Q: The target is the TATA-box-binding protein of a Thermoplasmatales archaeon: MILLFKVDQGKTFIKGIYILLEGHSMEDVVTENIIVEAKISDEFDLDAIAKELPDAKYNPDEFPGIEIRFPRASTIITKRGDFICSGAKDINEAKELLAKVVDILKEKGFKAKKKVKIGIKNLVISKDVKRWIDVKKLSLDLENVEYNPDKFPGAIYRGENGLIALIFDSGKIVCVGSADKKVLERFLKEVMEKIEGVG

The starting nanobody is: QVQLQESGGGLVQSGGSLRLSCAASRNILSFLVMGWYRQAPGNQRELVASIFSTGTIYYVDSVKGRFTISRDIAENTVYLQMNSLNPEDTAVYYCKGYEFSRGRSADYWGKGTQVTVSS

This is the structural model for those sequences.
């Protein structure tokens, strides 16, 4: 990656180099969400648990579980015994929150398992390339790109192994399909290179 | 700006079917849970069906076996297939996305689509 520099001569040439280098930059990649799941029981009686946890959020008419909020993350337990965590910094923080929730449940007399398999189930990253993208042309030039604006406002780029990029004419690109951030980042770079190659 | 747009409502005879769609302007997997809600005149808005970003699905008892929530991640759309409709299903149906990230929660609601089931 070549750093940007200011030059007051040859600005058309320098502008061209700048635009090309920015198209391959991975700076300003945003992790939109990390969602972690584990099975911590065979089932939960949510009504009974809510009676013992008055500070937890529980309204079955509004929400399909008991929500226990932490400063940066939300944890949800479901009737089927799932623990779901959104907004944790990483898998290690999610493991810590799982342990806390299990301890809370055990203290109140409910069965829950702490020694469980836990993993990232959804990871979403995005980048704004801060320029217009001709998504219709992209879909015409690339056979792995679908664009149907009646159904979805962006183009859908289908990669290998279930990787998907959503490409918007505003310049936003969203990547999903792997729980591995490095895999998604490599895929984002591939997508940006393909966008630049359409021409 | 997150936008949710429902479509597929209308008038249908008792016993009929409708399919509702909710198109999102933001990746649906970034929501912790998405769901369908309904509000009949004079009633509070109530949950109908939910799908977590993980794929876990919940239905309220009154629609279980008749309604199916699904999604197409590639089309960024959540669906509600409603079968065996009866007049008690008449309501405005809303799509909702719930997010919790960076220490903050947010609810996003669509504008709703009317479903009317004639006897």

A: All structures and binding outcomes here are computed predictions, not measurements.

Q: Numbering sequentially along each chain, the first round is Y59V in CDR2, where Tyr59 has no stable contact with the target. Does it weaken predicted binding?

A: No, binding looks unaffected. Valine makes no lasting contact either, which probably explains the tolerance. The starting design remains the incumbent, the best so far.

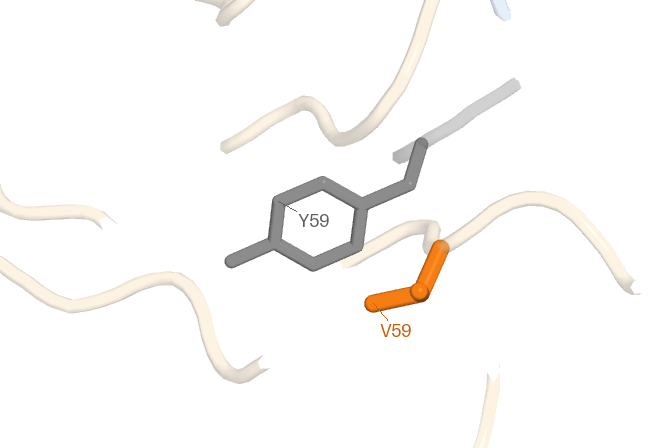
Y59V has no target residue close enough to draw; close-ups show the old side chain in gray, the new in orange and target residues in blue. Throughout, dashed lines are the polar contacts of just the one model drawn; only those that persist from model to model count as bonds in the text.

Q: Next door, Tyr58 rests on the target's Pro64. Does Y58Q compromise predicted binding relative to the incumbent?

A: No, it roughly matches it and is not kept. Glutamine hydrogen-bonds to the backbone of Pro64, perhaps offsetting the lost ring contact.

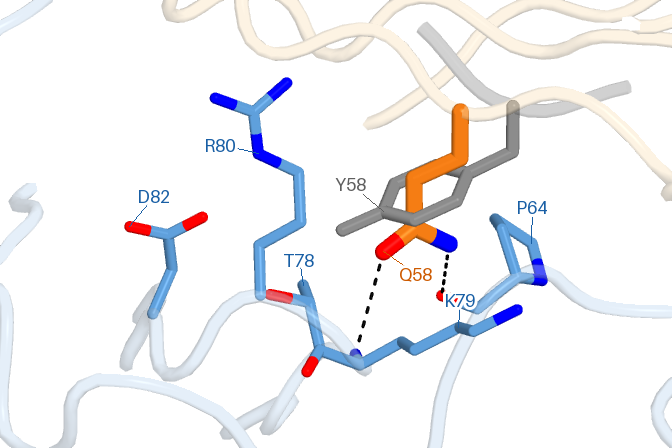
Y58Q with target Pro64, Thr78 and Lys79.

Q: In CDR3, Ser101 grazes the target's Glu32 and Gly87. Is S101D predicted to outperform the incumbent?

A: No, it underperforms. Aspartate only brushes those residues and the target's Arg72, forming no salt bridge. A negative charge near Glu32 may be unwelcome.

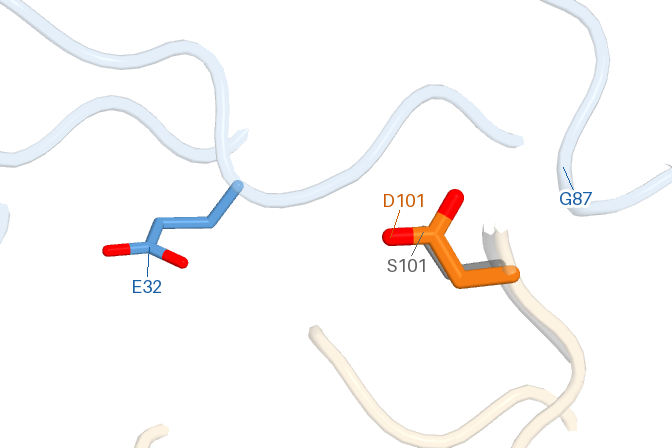
S101D with target Glu32 and Gly87.

Q: Phe31 in CDR1 makes only glancing contact with the target's Ile35. With F31I, does the modelled binder become less sticky?

A: No, it becomes stickier, and this is the new incumbent. Isoleucine has no persistent target contact, and the binder's Ser30 loses its backbone hydrogen bond to target Asn33, so the contacts don't explain the gain.

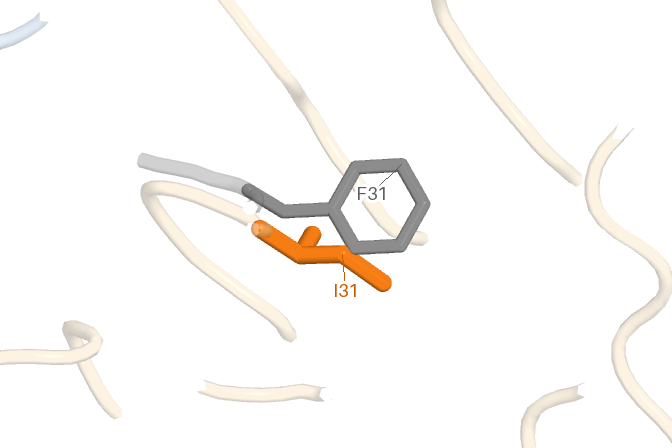
F31I, with no target residue near enough to draw.

Q: Ser53 in CDR2 hydrogen-bonds to the target's Asn122 through both backbone and side chain. Does S53Q weaken predicted binding?

A: Yes, greatly. Glutamine lies against target Ile35 and Asn122 and keeps a side-chain hydrogen bond, but the backbone bond disappears. The binder's Leu29 and Asn76 also lose contacts. A longer side chain probably prevents the loop from sitting as close.

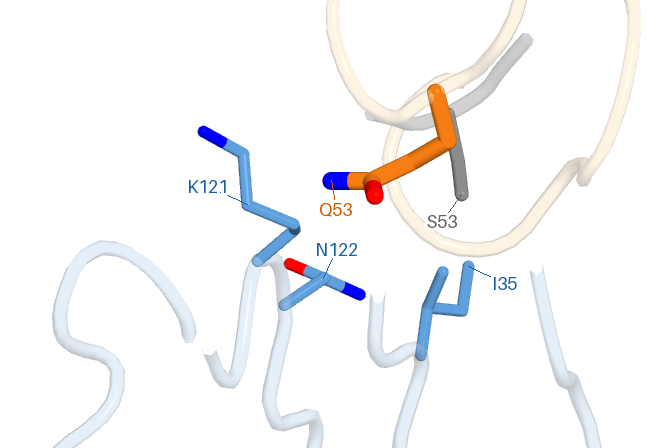
S53Q with target Ile35, Lys121 and Asn122.

Q: Leu29 in CDR1 nestles against the target's Asn122 and Val176. Does L29S compromise predicted binding?

A: Yes, it does. The binder shifts: Ser29 makes a backbone hydrogen bond to Asn122, while Ser53 loses its bonds to that residue. The binder's Asn27 moves from target Leu166 to Ile164 and Val176. Leucine's nonpolar bulk seems to hold this loop in place.

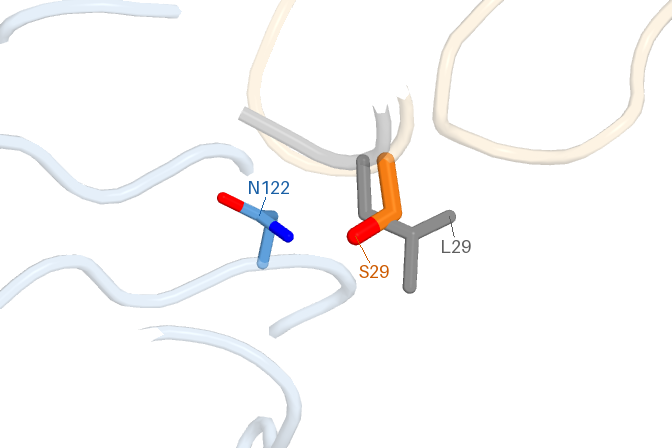
L29S with target Asn122, the old binder overlaid on the new pose.

Q: Back at Ser53, the partner of target Asn122, is S53T expected to outperform the incumbent?

A: No, it falls short. Threonine touches target Ile35 but loses the hydrogen bonding to Asn122, despite retaining a hydroxyl. Together with the glutamine result, this suggests little room for anything larger than serine.

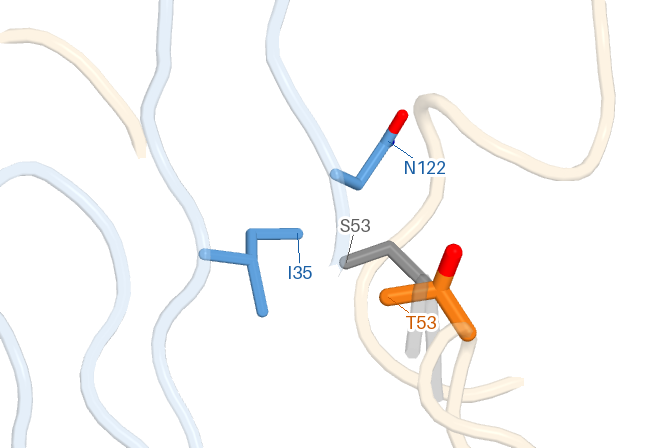
S53T with target Ile35 and Asn122.

Q: Tyr98 in CDR3 lies against the target's Phe63 and Glu67 and hydrogen-bonds to Glu67 and Arg69. Does Y98M make the modelled binder less sticky?

A: Yes, far less. No reliable binding pose emerges, so new contacts can't be described. Methionine lacks both the ring and the hydroxyl, which probably serve this partly nonpolar, partly charged patch together.

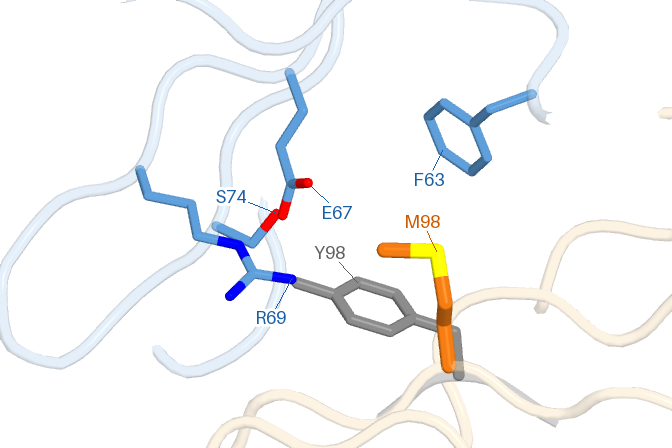
Y98M with target Phe63, Glu67 and Arg69.

Q: Ser30 in CDR1 only skims the target's Asn33 and Val124. Does S30M weaken predicted binding?

A: No, it strengthens it, and joins F31I in the incumbent. Methionine reaches target Val124 and Val174, likely covering a hydrophobic patch that serine was too short to use. The binder's Ala74 also gains a backbone hydrogen bond to target Arg158, although Leu29 and Asn76 give up contacts.

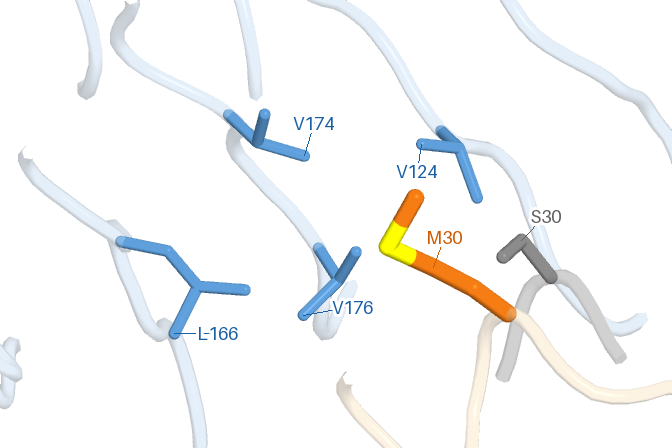
S30M with target Val124, Leu166, Val174 and Val176.

Q: Tyr98 again, with its contacts to target Phe63, Glu67 and Arg69: does Y98L compromise predicted binding?

A: Yes, severely, and the complex has no trustworthy pose. Like methionine, leucine is nonpolar and cannot hydrogen-bond through its side chain, so hydrophobic bulk alone appears insufficient.

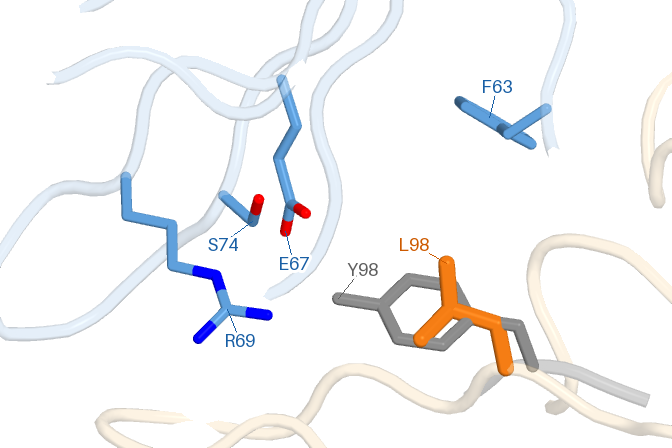
Y98L with target Phe63, Glu67 and Arg69.

Q: Thr54 in CDR2 hydrogen-bonds to the target's Glu37 and leans on Lys121. Is it correct that T54Q outperforms the incumbent in the predictions?

A: No, it underperforms by a wide margin. Glutamine touches more of the target, adding Ile35 and Ile84, but neither it nor the binder's Thr56 now hydrogen-bonds to Glu37. Short hydroxyl side chains seem to meet that carboxylate at the proper distance, and extra contact does not compensate.

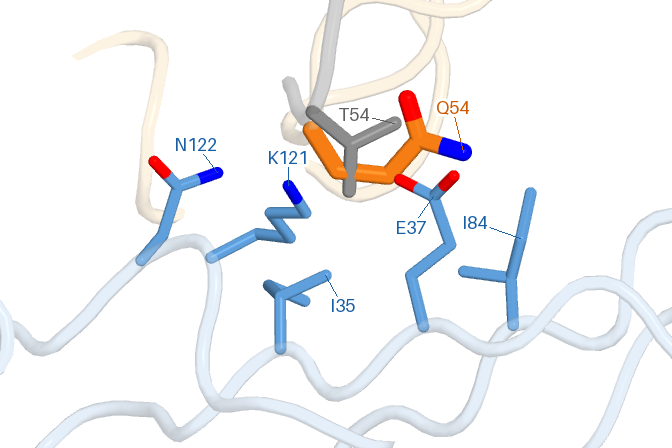
T54Q with target Ile35, Glu37, Ile84 and Lys121.

Q: Y98H puts another ring where tyrosine meets target Phe63, Glu67 and Arg69. Does the modelled binder become less sticky?

A: Yes, though the drop is smaller than with methionine or leucine. Histidine keeps the Phe63 contact but loses the bonds to Glu67 and Arg69. A ring plausibly preserves the pose, while tyrosine's hydroxyl supplies the reach to the charged pair.

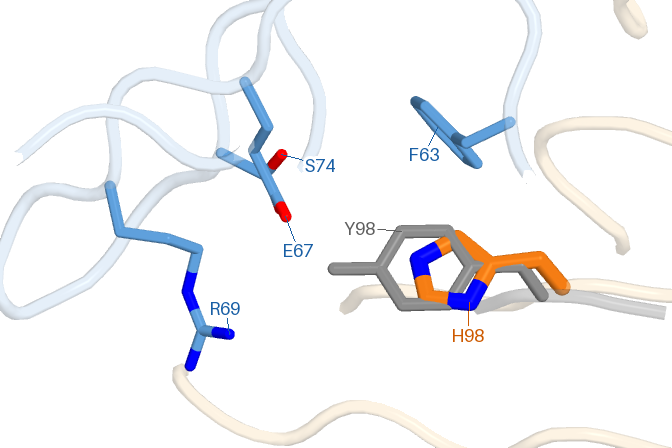
Y98H with target Phe63, Glu67 and Arg69.

Q: Phe52 in CDR2 sits among the target's Pro64, Ile76, Thr78 and Ile84. Does F52L weaken predicted binding?

A: Yes, sharply, leaving no dependable pose. Leucine is also hydrophobic, but is probably too small to span this surface as the flat ring does.

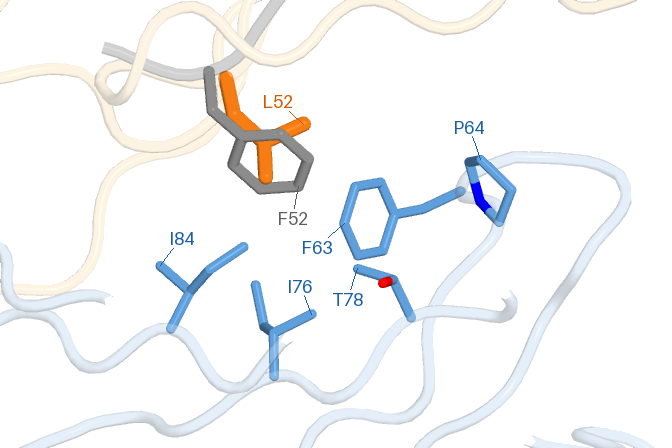
F52L with target Pro64, Ile76, Thr78 and Ile84.

Q: Leu32 in CDR1 fits against the target's Ile35, Ile76 and Ser86. Does L32N compromise predicted binding?

A: Yes, badly, and the binder's placement becomes uncertain. Asparagine is similar in size, but burying its polar amide against isoleucines is likely costly.

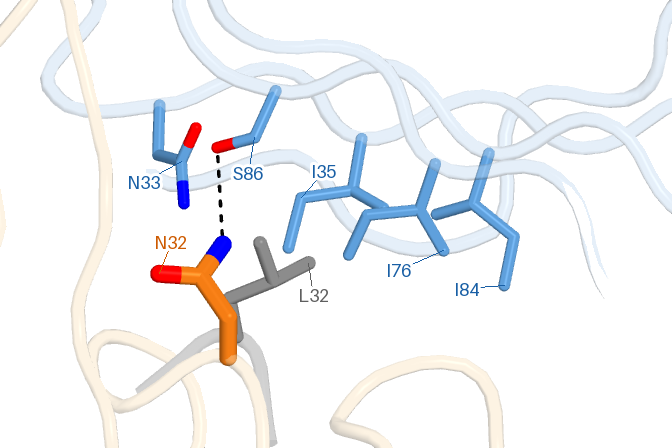
L32N with target Ile35, Ile76 and Ser86.

Q: This round combines Y58D and Y59V. Tyr58 rests on target Pro64, while Tyr59 has no regular partner. Is the pair predicted to outperform the incumbent?

A: Yes, and both mutations are carried forward. Asp58 keeps the Pro64 contact and forms a salt bridge with target Lys79, which Val59 just brushes. The salt bridge is a plausible cause, since Y59V alone made little difference earlier. But that was in a different background, and Y58D is never tried alone, so the gain belongs to the pair.

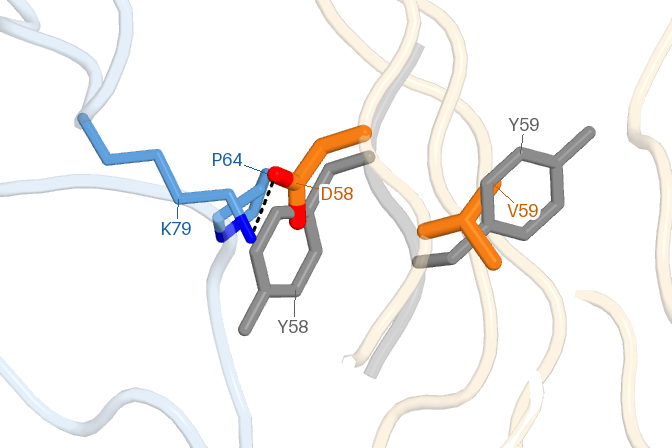
Y58D and Y59V with target Pro64 and Lys79.

Q: Ser101 now lies against the target's Asn33. With S101Y, does the modelled binder become less sticky?

A: Yes, it does. Tyrosine contacts Asn33 and hydrogen-bonds to both the backbone and side chain of target Glu32, but the binder's Met30 loses target Val174. The ring may unsettle neighbouring CDR1. Neither replacement tried here matches the small, neutral serine.

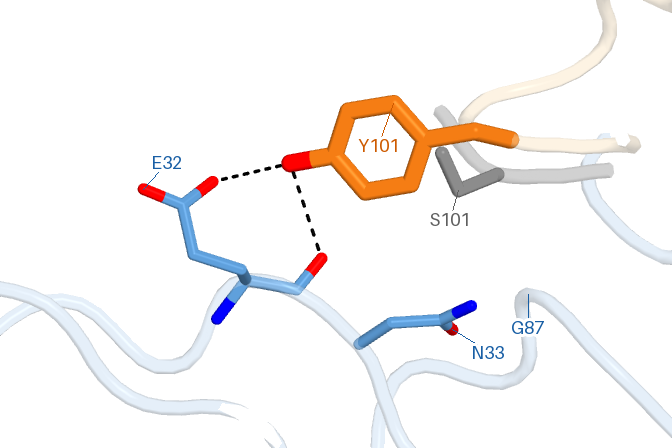
S101Y with target Glu32, Asn33 and Gly87.

Q: Met30 covers the target's Val124 and Val174. Does M30W weaken predicted binding?

A: Yes. Tryptophan retains both valines and adds target Glu32, but the binder's Leu29 trades target Val176 for Asn122. The large, rigid ring may displace its neighbour where flexible methionine fits alongside it.

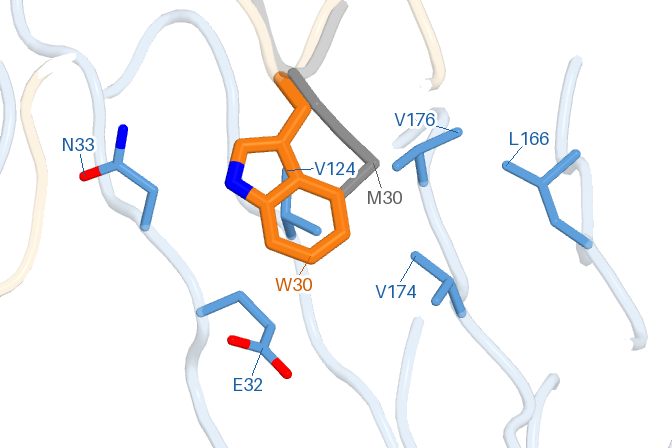
M30W with target Glu32, Val124, Val174 and Val176.

Q: Returning to Leu32, against target Ile35, Ile76 and Ser86, does L32V compromise predicted binding?

A: Yes, though less than asparagine does. Valine keeps only Ser86 and apparently cannot reach the isoleucines. This position seems to need both nonpolar character and length.

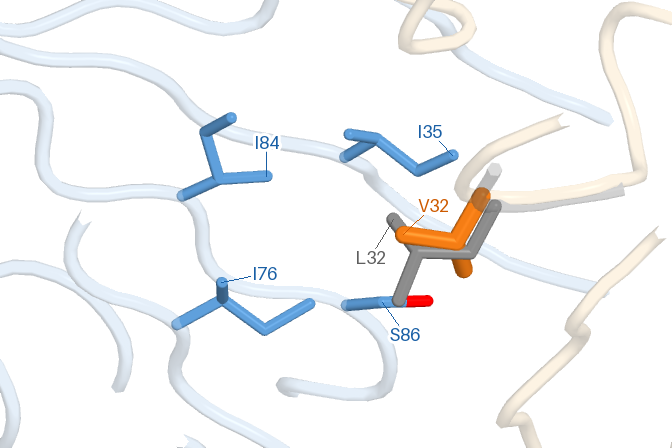
L32V with target Ile35, Ile76 and Ser86.

Q: Which design comes out best overall?

A: The one carrying S30M, F31I, Y58D and Y59V, which has a confidently modelled interface and is predicted to bind far better than the start: QVQLQESGGGLVQSGGSLRLSCAASRNILMILVMGWYRQAPGNQRELVASIFSTGTIDVVDSVKGRFTISRDIAENTVYLQMNSLNPEDTAVYYCKGYEFSRGRSADYWGKGTQVTVSS

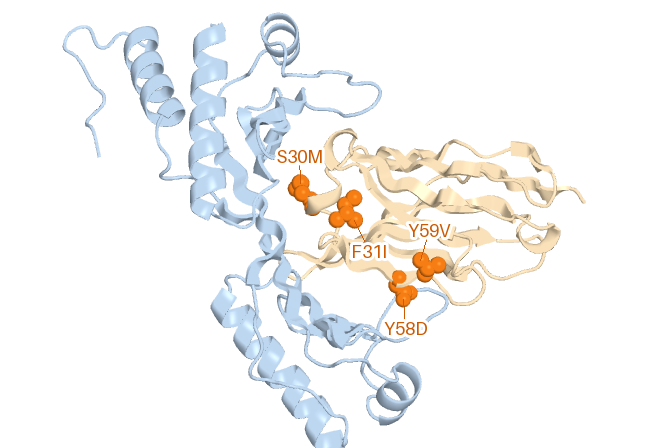
The final complex, with the target in pale blue, the binder in pale orange and side chains that differ from the start as orange spheres.

Q: What does this target want from a binder?

A: The predictions favor closely fitted nonpolar side chains on its hydrophobic strands: binder Phe52 over target Ile76 and Ile84, Leu32 against Ile35 and Ile76, Leu29 on Val176, and flexible Met30 on Val124 and Val174.

They also favor precisely placed hydroxyls. Binder Tyr98 joins ring contact on target Phe63 to hydrogen bonds with Glu67 and Arg69, Ser53 meets Asn122, and Thr54 and Thr56 hold Glu37. At the edge, they favor Asp58 facing target Lys79, tested only with Val59, and Ile31 over phenylalanine for reasons that remain unclear.

They disfavor smaller or polar replacements at binder positions 29 and 32, a smaller side chain at 52, giving up Tyr98, enlarging 53 or 54, tryptophan at 30, and acid or bulk at 101. Extra contacts tend not to help predicted binding when they cost the binder those already in place.